# Greasing the Groove: A Nanobody Meets a Helical Target

Helical surfaces are awkward places to bind. They offer ridges and shallow grooves rather than a deep pocket, and here greasy and aromatic side chains sit close to charged and polar ones. A binder has to cover the first without stranding the second. The target is a DUF4296 domain-containing protein, possibly one domain of it, and the binder is a nanobody, which reaches it mainly through its three loops, CDR1 to CDR3.

Every structure and every binding effect below comes from computer modelling; nothing was measured in a lab. Each variant is compared with the incumbent, the best design so far. Numbering simply runs along each chain, not by an antibody scheme.

Target: MVQRLAVLGLAVLIIAGCKKQEQTKFTPPPDGKVTKELADKYIKAAKALELAIVRHQTYIRDFMRRFKIDSLSQLQDTAFIREHPEVMDAWQRLQRRWKEAEQDAYRRAGLTEDAFNWIGMALTDTINADIREYVQKALTAE

Starting nanobody: QVQLVESGGGLVQAEGSLRLSCLVSGDIIILYLMGWYRQAPGKQREFVARITYTNIPDYADSVRGRFTISKDNSKKTLYLQMGSLQPEDTAVYYCRLEYDDDYWGQGTQVTVSS

Predicted complex (target, then binder):
């Protein structure tokens, strides 16, 4: 009974771990070229990130209104933070929400963060000029 | 406190290359729109290049094809690769972040000798 429950518990953990393993380590192509497959994934992630950024800007405005904050630099004021621990708790929750949205954008596009960042930098290389134009047209079109 | 710190400036000969870096430190969430600006002695500060969070660049005509802007969001670092440098590129180069406010670095000197 106990051993069978332990085995079932391990199987459940393995299934959950498999979801995380779908975000496997990225190895850059050795020739430095951005394939159309990588470019299409990049476009999908980038579009999702732009929407997430717009939503997050709304959350920041609402946070600042709720706590009567005129500038985010007030979050660096130790006297203010000491007097208002609830503000820092809310801010940290906002930062976690952003991080989750960012990671979800990569995951839904089939990319890791490392892959997204590599592609963005690789697109600046002259070897990738044609695929860069393809990506830029896709991200500036409606 | 948000701080932008430029590095990589210096003295270089014409046709040479430099790479500028700008490290963003502090509790800012999103490097939404970052850019490089420059100011030569006796001149107005002018736009050089900017890049969006999703790495879409835009360049001033005077540097297009010679300079390359890039960014690594996970390292909170903006880059400017400057090639084919000319004496007229001599200026203090400033890093800028635009999000909920405008943030500027202190600048790094680039000097191109003939």
């Amino acid at each position: 009974m106990v051993q069978r429950l332990a085995v079932l518990g391990l199987a459940v953990l393995i299934i959950a771990g498999c979801k995380k393993q779908e975000q496997t380590k990225f190895t850059p192509p050795p020739d430095g070229k951005v394939t159309k497959e990588l470019a299409d994934k990049y476009i999908k992630a980038a579009k999702a990130l732009e929407l997430a950024i717009v939503r997050h800007q709304t959350y920041i405005r609402d946070f600042m209104r709720r706590f009567k904050i005129d500038s985010l630099s007030q979050l660096q004021d130790t006297a203010f933070i000491r007097e208002h621990p609830e503000v820092m708790d809310a801010w940290q929750r906002l930062q976690r929400r952003w991080k989750e949205a960012e990671q979800d954008a990569y995951r839904r596009a089939g990319l890791t963060e490392d892959a997204f960042n590599w592609i963005g930098m690789a697109l600046t290389d002259t070897i990738n000029a044609d695929i860069r134009e393809y990506v830029q047209k896709a991200l500036t079109a409606e | 406190q948000v701080q932008l710190v430029e590095s990589g400036g210096g003295l270089v000969q014409a046709e040479g290359s430099l790479r500028l870096s700008c490290l963003v430190s502090g509790d800012i969430i999103i490097l939404y729109l970052m850019g490089w600006y420059r100011q030569a002695p006796g001149k107005q500060r002018e736009f050089v290049a900017r890049i969006t969070y999703t790495n879409i660049p835009d360049y001033a005509d005077s540097v297009r094809g010679r300079f390359t802007i890039s960014k690594d969001n996970s390292k909170k670092t903006l880059y400017l690769q400057m090639g084919s440098l000319q004496p007229e590129d001599t200026a203090v180069y400033y890093c800028r972040l635009e999000y909920d406010d405008d943030y500027w670095g202190q600048g790094t000197q680039v000097t191109v000798s003939s």

## 1. D27G and D100N

Two acidic residues change here. In the incumbent, CDR1's D27 only grazes the target's Q76 and Q95, while CDR3's D100 packs against the target's L72. Briefly: D27G with D100N, and binding?

Predicted to impair it, by a wide margin. The model finds no pose it trusts, so there are no new contacts to interpret. The old ones don't explain so large a drop, and the pair can't be separated. The incumbent stays.

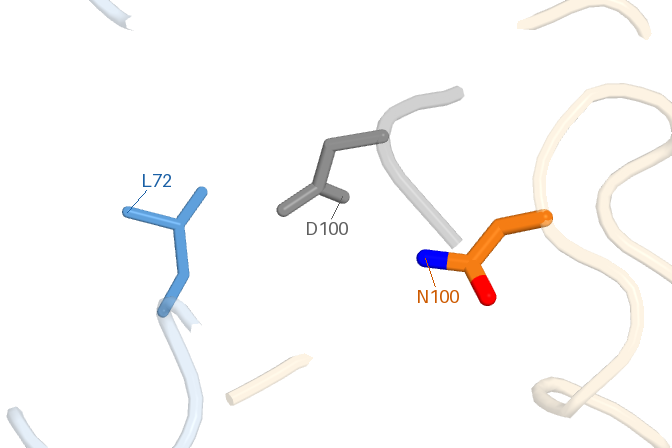
D100N beside the target's L72, with the old side chain gray, the new one orange and the target blue. Each close-up shows one of several predicted models, with close polar atoms joined by dashes; some don't hold up in repeat predictions, and the text doesn't count them.

## 2. T54Y, I56V and D100N

CDR2's T54 is busy: its backbone hydrogen-bonds to the target's Y42, and its side chain bonds to E50 and packs on A46 and L49. Nearby I56 covers L139, and D100 again touches L72. Predict the consequence of T54Y, I56V and D100N together for target engagement.

Probably much weaker engagement. Y54 keeps both hydrogen bonds but trades L49 for L139. V56 is left merely near Q136, and N100 near Q57 and R61. The whole pose shifts, and the binder's N55 loses its hydrogen bond to Y42. A bulkier residue at 54 may be part of the trouble, but three mutations came together. The incumbent is unchanged.

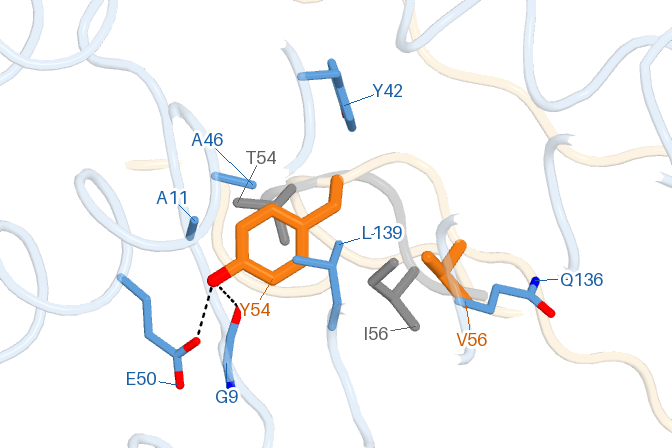
T54Y and I56V near the target's Y42, A46, E50 and L139.

## 3. Y53I and Y99V

Both mutations swap an aromatic ring for a smaller aliphatic side chain. CDR2's Y53 packs on the target's L49, I53 and W98 and hydrogen-bonds to E102; CDR3's Y99 packs on I60. If the binder carried Y53I and Y99V, would its binding to the target get stronger?

No, the prediction is that it would weaken badly. No dependable pose emerges. Losing two rings from a surface that offers them greasy partners is a plausible reason, though the variant can't say which loss matters more. Neither mutation is kept.

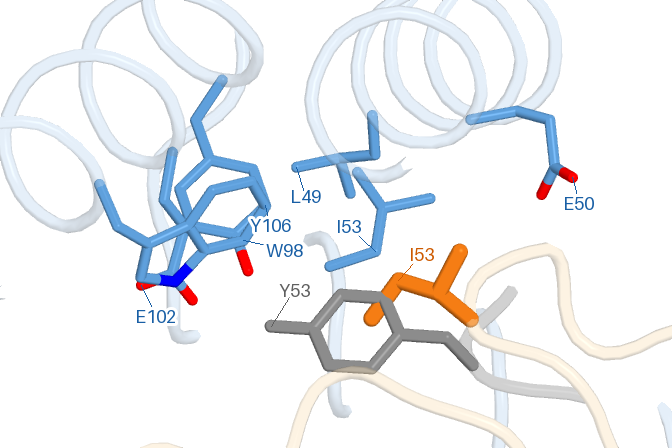
Y53I facing the target's L49, I53, W98 and E102.

## 4. P57A, Y99I and D100F

CDR2's P57 sits close to the target's Q136 without really engaging it. Y99 packs on I60, and D100 on L72. Would P57A, Y99I and D100F likely compromise the binder's hold on the target?

Unlikely; the predicted hold stays about the same. F100 now packs on Q57, I60 and L72, and the neighboring D101 gains hydrogen bonds to S71 and to the backbone of L72. Against that, I99 only skims L72, A57 touches nothing steadily, and the framework's Q1 loses its backbone hydrogen bond to Q76. Gains and losses may roughly cancel. With no clear advantage, the incumbent remains.

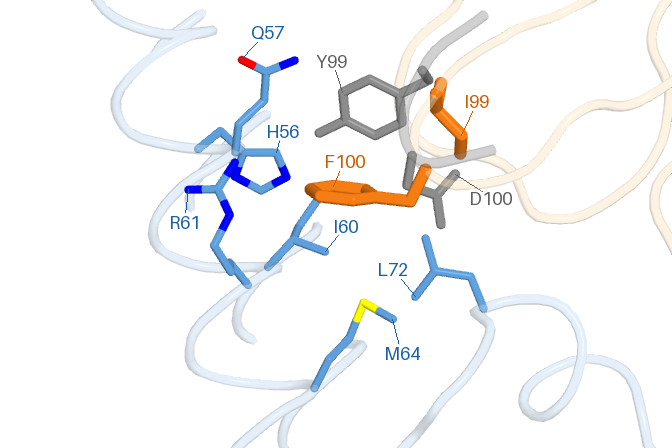
Y99I and D100F among the target's Q57, I60, R61 and L72.

## 5. T54R

This variant tests position 54 alone. T54 is the small CDR2 residue linked to the target's Y42 and E50 and packed on A46 and L49. Briefly: T54R and binding?

Predicted to impair it severely, with no credible pose to inspect. Arginine's positive charge might have suited the acidic E50, but evidently that isn't enough in the model. The likelier problem is size: a long side chain replaces a compact one. T54 stays in the incumbent.

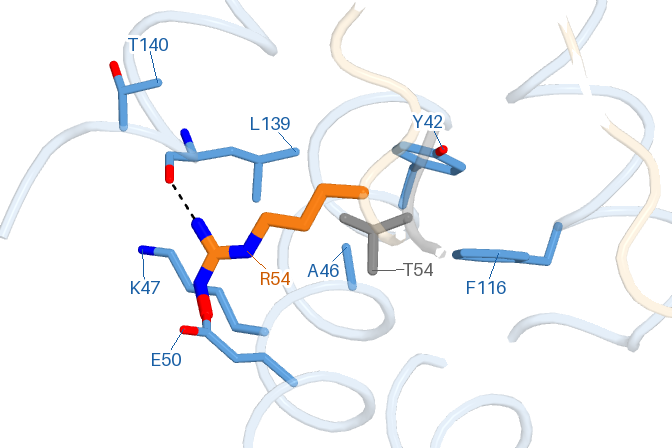
T54R near the target's Y42, A46, K47 and E50.

## 6. I30L, Y53L and D100W

CDR1's I30 packs on the target's H56 and W98. Y53 covers L49, I53 and W98 and bonds to E102, while D100 touches L72. Predict the consequence of I30L, Y53L and D100W for target engagement.

Probably no real change in engagement. W100 spreads across Q57, I60, R61, M64 and L72, a much larger footprint than aspartate's. L53, however, keeps only W98, and the bond to E102 goes. L30 swaps H56 for I53. A broad aromatic contact in CDR3 may be offsetting a thinner one in CDR2. None of the three is carried forward.

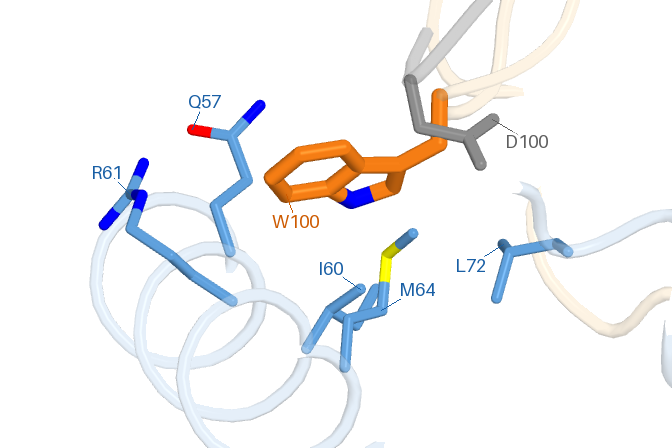
D100W over the target's Q57, I60, R61, M64 and L72.

## 7. I30E

Here I30, the CDR1 residue packed on the target's H56 and W98, changes by itself. If the binder carried I30E, would its binding to the target get stronger?

No, it is expected to become far weaker. E30 does find hydrogen bonds, to Q95 and W98, and still packs on W98. But the binder's Y32 loses I53, and its D100 loses L72. A negative charge probably fits poorly where a greasy side chain had been packed, and new hydrogen bonds don't make up for it. I30 is retained.

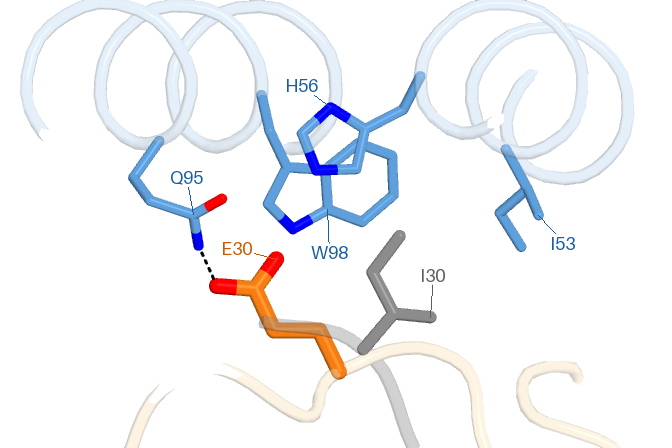
I30E near the target's I53, H56, Q95 and W98.

## 8. Y53L and T54Y

These CDR2 neighbors share the target's L49. Y53 also packs on I53 and W98 and bonds to E102; T54 also packs on A46 and bonds to Y42 and E50. Would Y53L and T54Y likely compromise the hold of the binder on the target?

Yes, the model expects a large loss, and gives no pose worth reading. The pair effectively moves the bulk from 53 to 54, which may leave each side chain the wrong size for its surroundings. Which mutation does the harm is not resolved, and the incumbent keeps both originals.

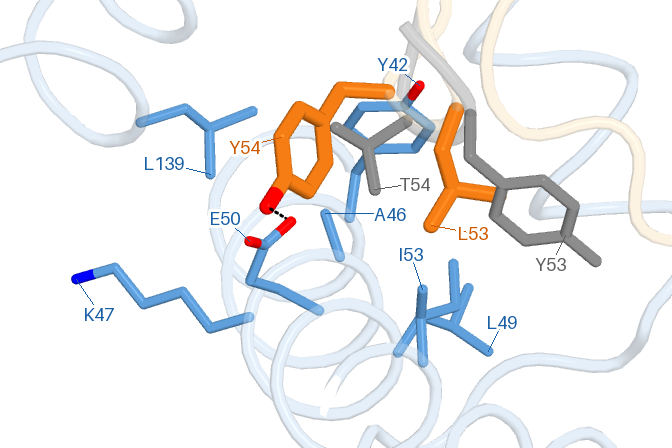
Y53L and T54Y near the target's Y42, A46, L49, E50 and I53.

## 9. D27R and I56S

D27 lies near the target's Q76 and Q95 with little real contact, while I56 packs on L139. Briefly: D27R with I56S, and binding?

Predicted to impair it heavily, again without a reliable pose. I56S replaces a greasy side chain with a small polar one opposite a leucine, a likely cost. The effect of reversing the charge at 27 can't be judged separately. The incumbent stands.

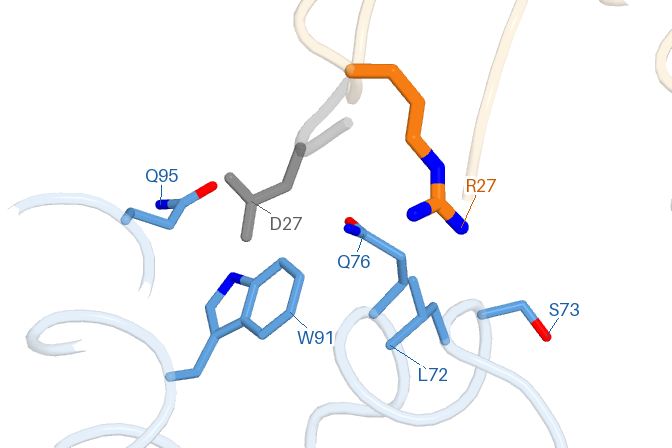
D27R, modelled onto the earlier design's pose, near the target's L72, Q76, W91 and Q95.

## 10. Y53K, N55K and P57S

Three CDR2 positions change. Y53 has its packing on the target's L49, I53 and W98 and its bond to E102; N55 bonds to Y42 and packs on G120; P57 is merely close to Q136. Predict the consequence of Y53K, N55K and P57S for target engagement.

Probably far weaker engagement, with no confident placement. K53 could in principle attract E102, but it gives up an aromatic ring facing greasy residues, which is a reasonable suspect. The three effects remain tangled, and none is adopted.

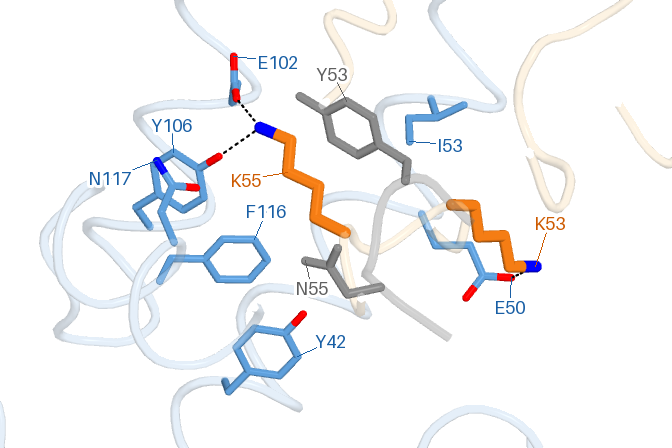
Y53K and N55K near the target's Y42, I53, E102, F116 and N117.

## 11. D100F

Now D100, whose one packing partner on the target is L72, changes alone. If the binder carried D100F, would its binding to the target get stronger?

Yes, it is predicted to get stronger. F100 packs on Q57, I60, R61 and L72. Around it, I56 reaches T140, the framework's Y79 reaches M121, and D101 hydrogen-bonds to S71; N55 stops packing on G120. A large aromatic side chain likely covers this mostly greasy patch better than a small charged one. D100F joins the incumbent.

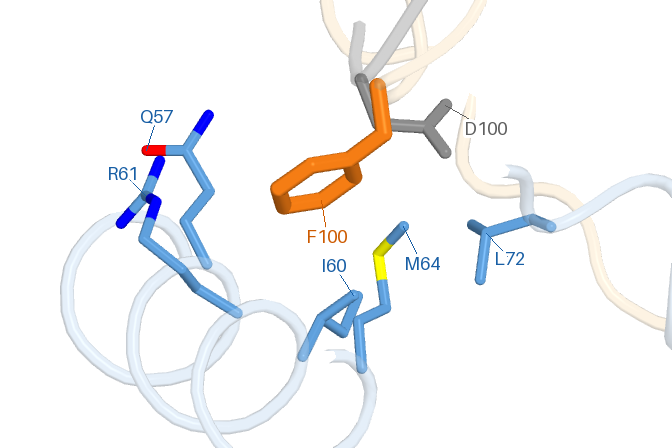
D100F among the target's Q57, I60, R61, M64 and L72.

## 12. R50D and F100L

R50, in CDR2, has no steady contact with the target. F100 packs on the target's Q57, I60, R61 and L72. Would R50D and F100L likely compromise the binder's hold on the target?

Yes, and the predicted loss is large. D50 still touches nothing, while L100 keeps only Q57 and I60. Y32 also loses Q57, and Y99 loses L72. Leucine is greasy but smaller and without a ring, which may account for some of this; the contacts don't reveal what R50D contributes. F100 and R50 stay.

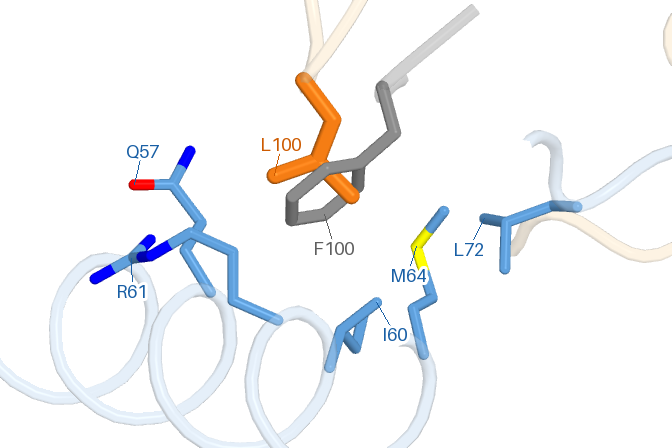
F100L near the target's Q57, I60, R61, M64 and L72.

## 13. Y53F and Y99F

Each mutation removes a hydroxyl and keeps the ring. Y53 packs on the target's L49, I53 and W98 and bonds to E102; Y99 packs on I60 and L72. Briefly: Y53F with Y99F, and binding?

Predicted to improve it. F53 holds all three packing partners and gives up only the bond to E102. F99 keeps I60, and F100 picks up M64. Plain rings may simply suit these greasy surroundings better, though the two mutations share the credit. Both enter the incumbent.

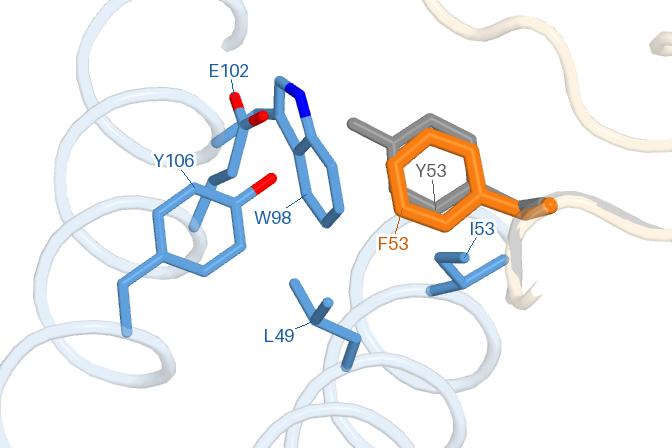
Y53F facing the target's L49, I53, W98 and E102.

## 14. N55G

N55 in CDR2 hydrogen-bonds to the target's Y42. Predict the consequence of N55G for target engagement.

Probably weaker engagement. G55 comes near Y42 but makes no bond. With no side chain, glycine has little to offer here, the likely reason for the drop. N55 remains.

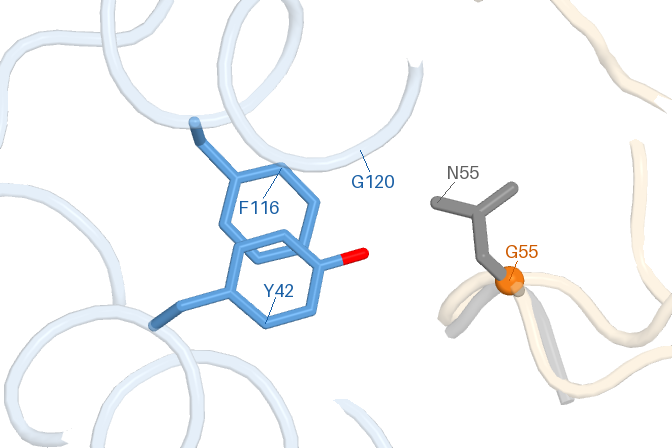
N55G near the target's Y42, F116 and G120.

## 15. N55S

The same position, and the same bond to the target's Y42, meets a small polar replacement. If the binder carried N55S, would its binding to the target get stronger?

No, it is predicted to weaken. S55 packs on G120 but loses the Y42 bond. Framework residues S70 and D72 gain packing on T124 and M121, while T54 loses its packing on E50 and Y79 its packing on M121. Serine is probably too small to repay the lost bond. The incumbent still carries N55.

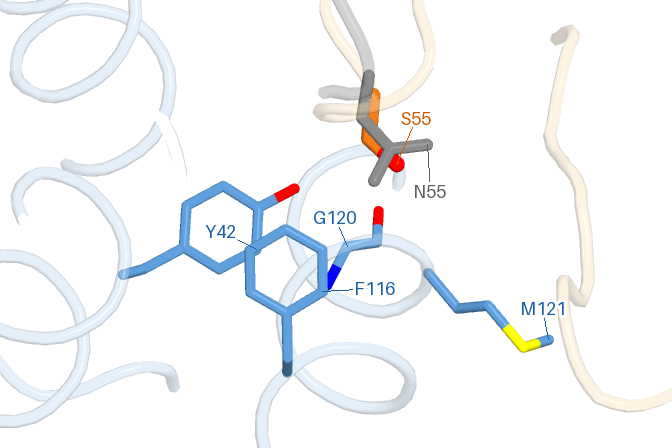
N55S near the target's Y42, F116, G120 and M121.

## 16. L31P, N55W and P57T

CDR1's L31 has no steady contact, N55 bonds to the target's Y42, and P57 lies near Q136. Would L31P, N55W and P57T likely compromise the hold of the binder on the target?

Unlikely; the predicted hold tightens. W55 gives up Y42 but packs on F116, N117, G120 and M121, and its side chain bonds to the backbone of G120. S70 and D72 add hydrogen bonds to T124 and N117. P31 still touches nothing, and T57 is no more engaged than proline was. The broad aromatic surface of W55 is the likeliest contributor, but the trio was never split. All three are carried forward.

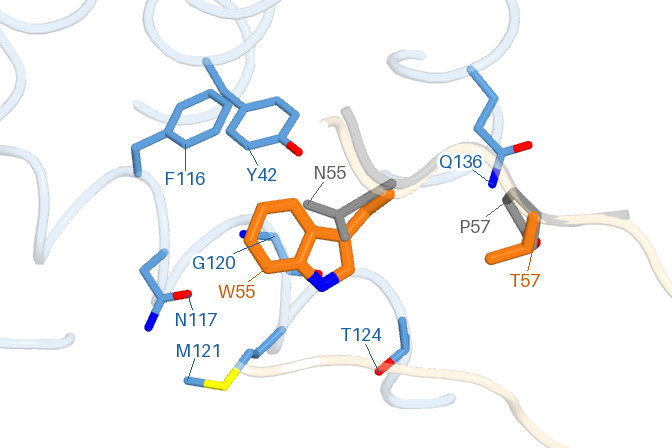
N55W and P57T near the target's Y42, F116, N117, G120, M121 and Q136.

## 17. I56E, F99Y and D101S

I56 packs on the target's L139 and T140, F99 on I60 and L72, and D101 hydrogen-bonds to S71. Briefly: I56E, F99Y and D101S, and binding?

Predicted to impair it greatly. E56 puts a negative charge close to the target's E50, Y99 barely meets Q57, and S101 packs on L72 without the S71 bond. W55 also loses its bond to G120. Like charges repelling is one probable cause among several changes. The incumbent survives intact.

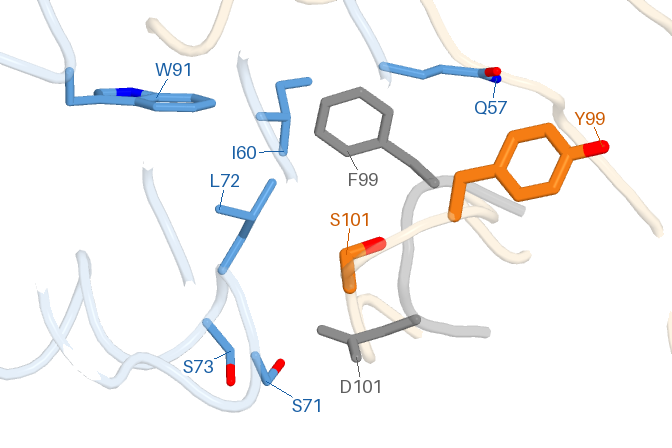
F99Y and D101S near the target's Q57, I60, S71 and L72.

## What this target wants from a binder

The best design overall is the variant from trial 16, carrying L31P, Y53F, N55W, P57T, Y99F and D100F. It is predicted to bind far better than the starting nanobody, and its modelled interface is confident.

Final nanobody: QVQLVESGGGLVQAEGSLRLSCLVSGDIIIPYLMGWYRQAPGKQREFVARITFTWITDYADSVRGRFTISKDNSKKTLYLQMGSLQPEDTAVYYCRLEFFDDYWGQGTQVTVSS

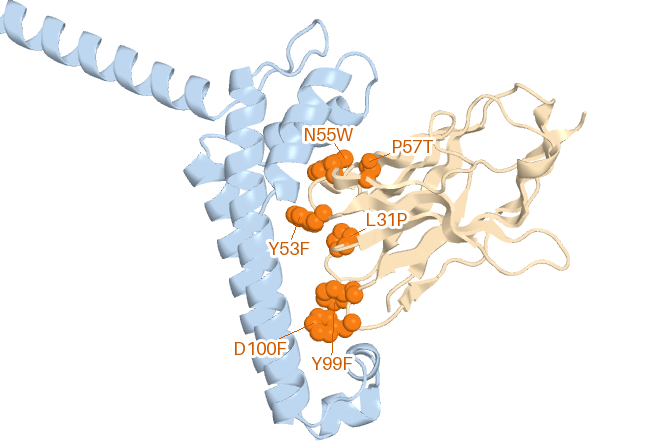
The whole final complex, target pale blue and binder pale orange, with the changed side chains as orange spheres.

The predictions favor a greasy, aromatic binding face with a few well-placed polar contacts. At 100, a large ring suits the patch around the target's I60 and L72: phenylalanine helps on its own, while tryptophan only breaks even in mixed company. At 53 and 99, phenylalanine looks best, though the two were improved together. Aliphatic replacements there never came out ahead.

Position 55 appears to want breadth. Glycine and serine each fall short alone, while tryptophan arrives with the gain at 16, alongside two mutations that add little visible contact. Keep T54 compact, since arginine fails by itself and tyrosine fails in both combinations. Keep 30 and 56 greasy; the evidence is direct against glutamate at 30, but only combined at 56. D101 is worth keeping for its bond to S71, though its replacement was never tested alone.

Above all, avoid putting charge into the greasy parts of this surface, or acid near the target's E50. A new hydrogen bond is not, in these models, a fair price for lost packing.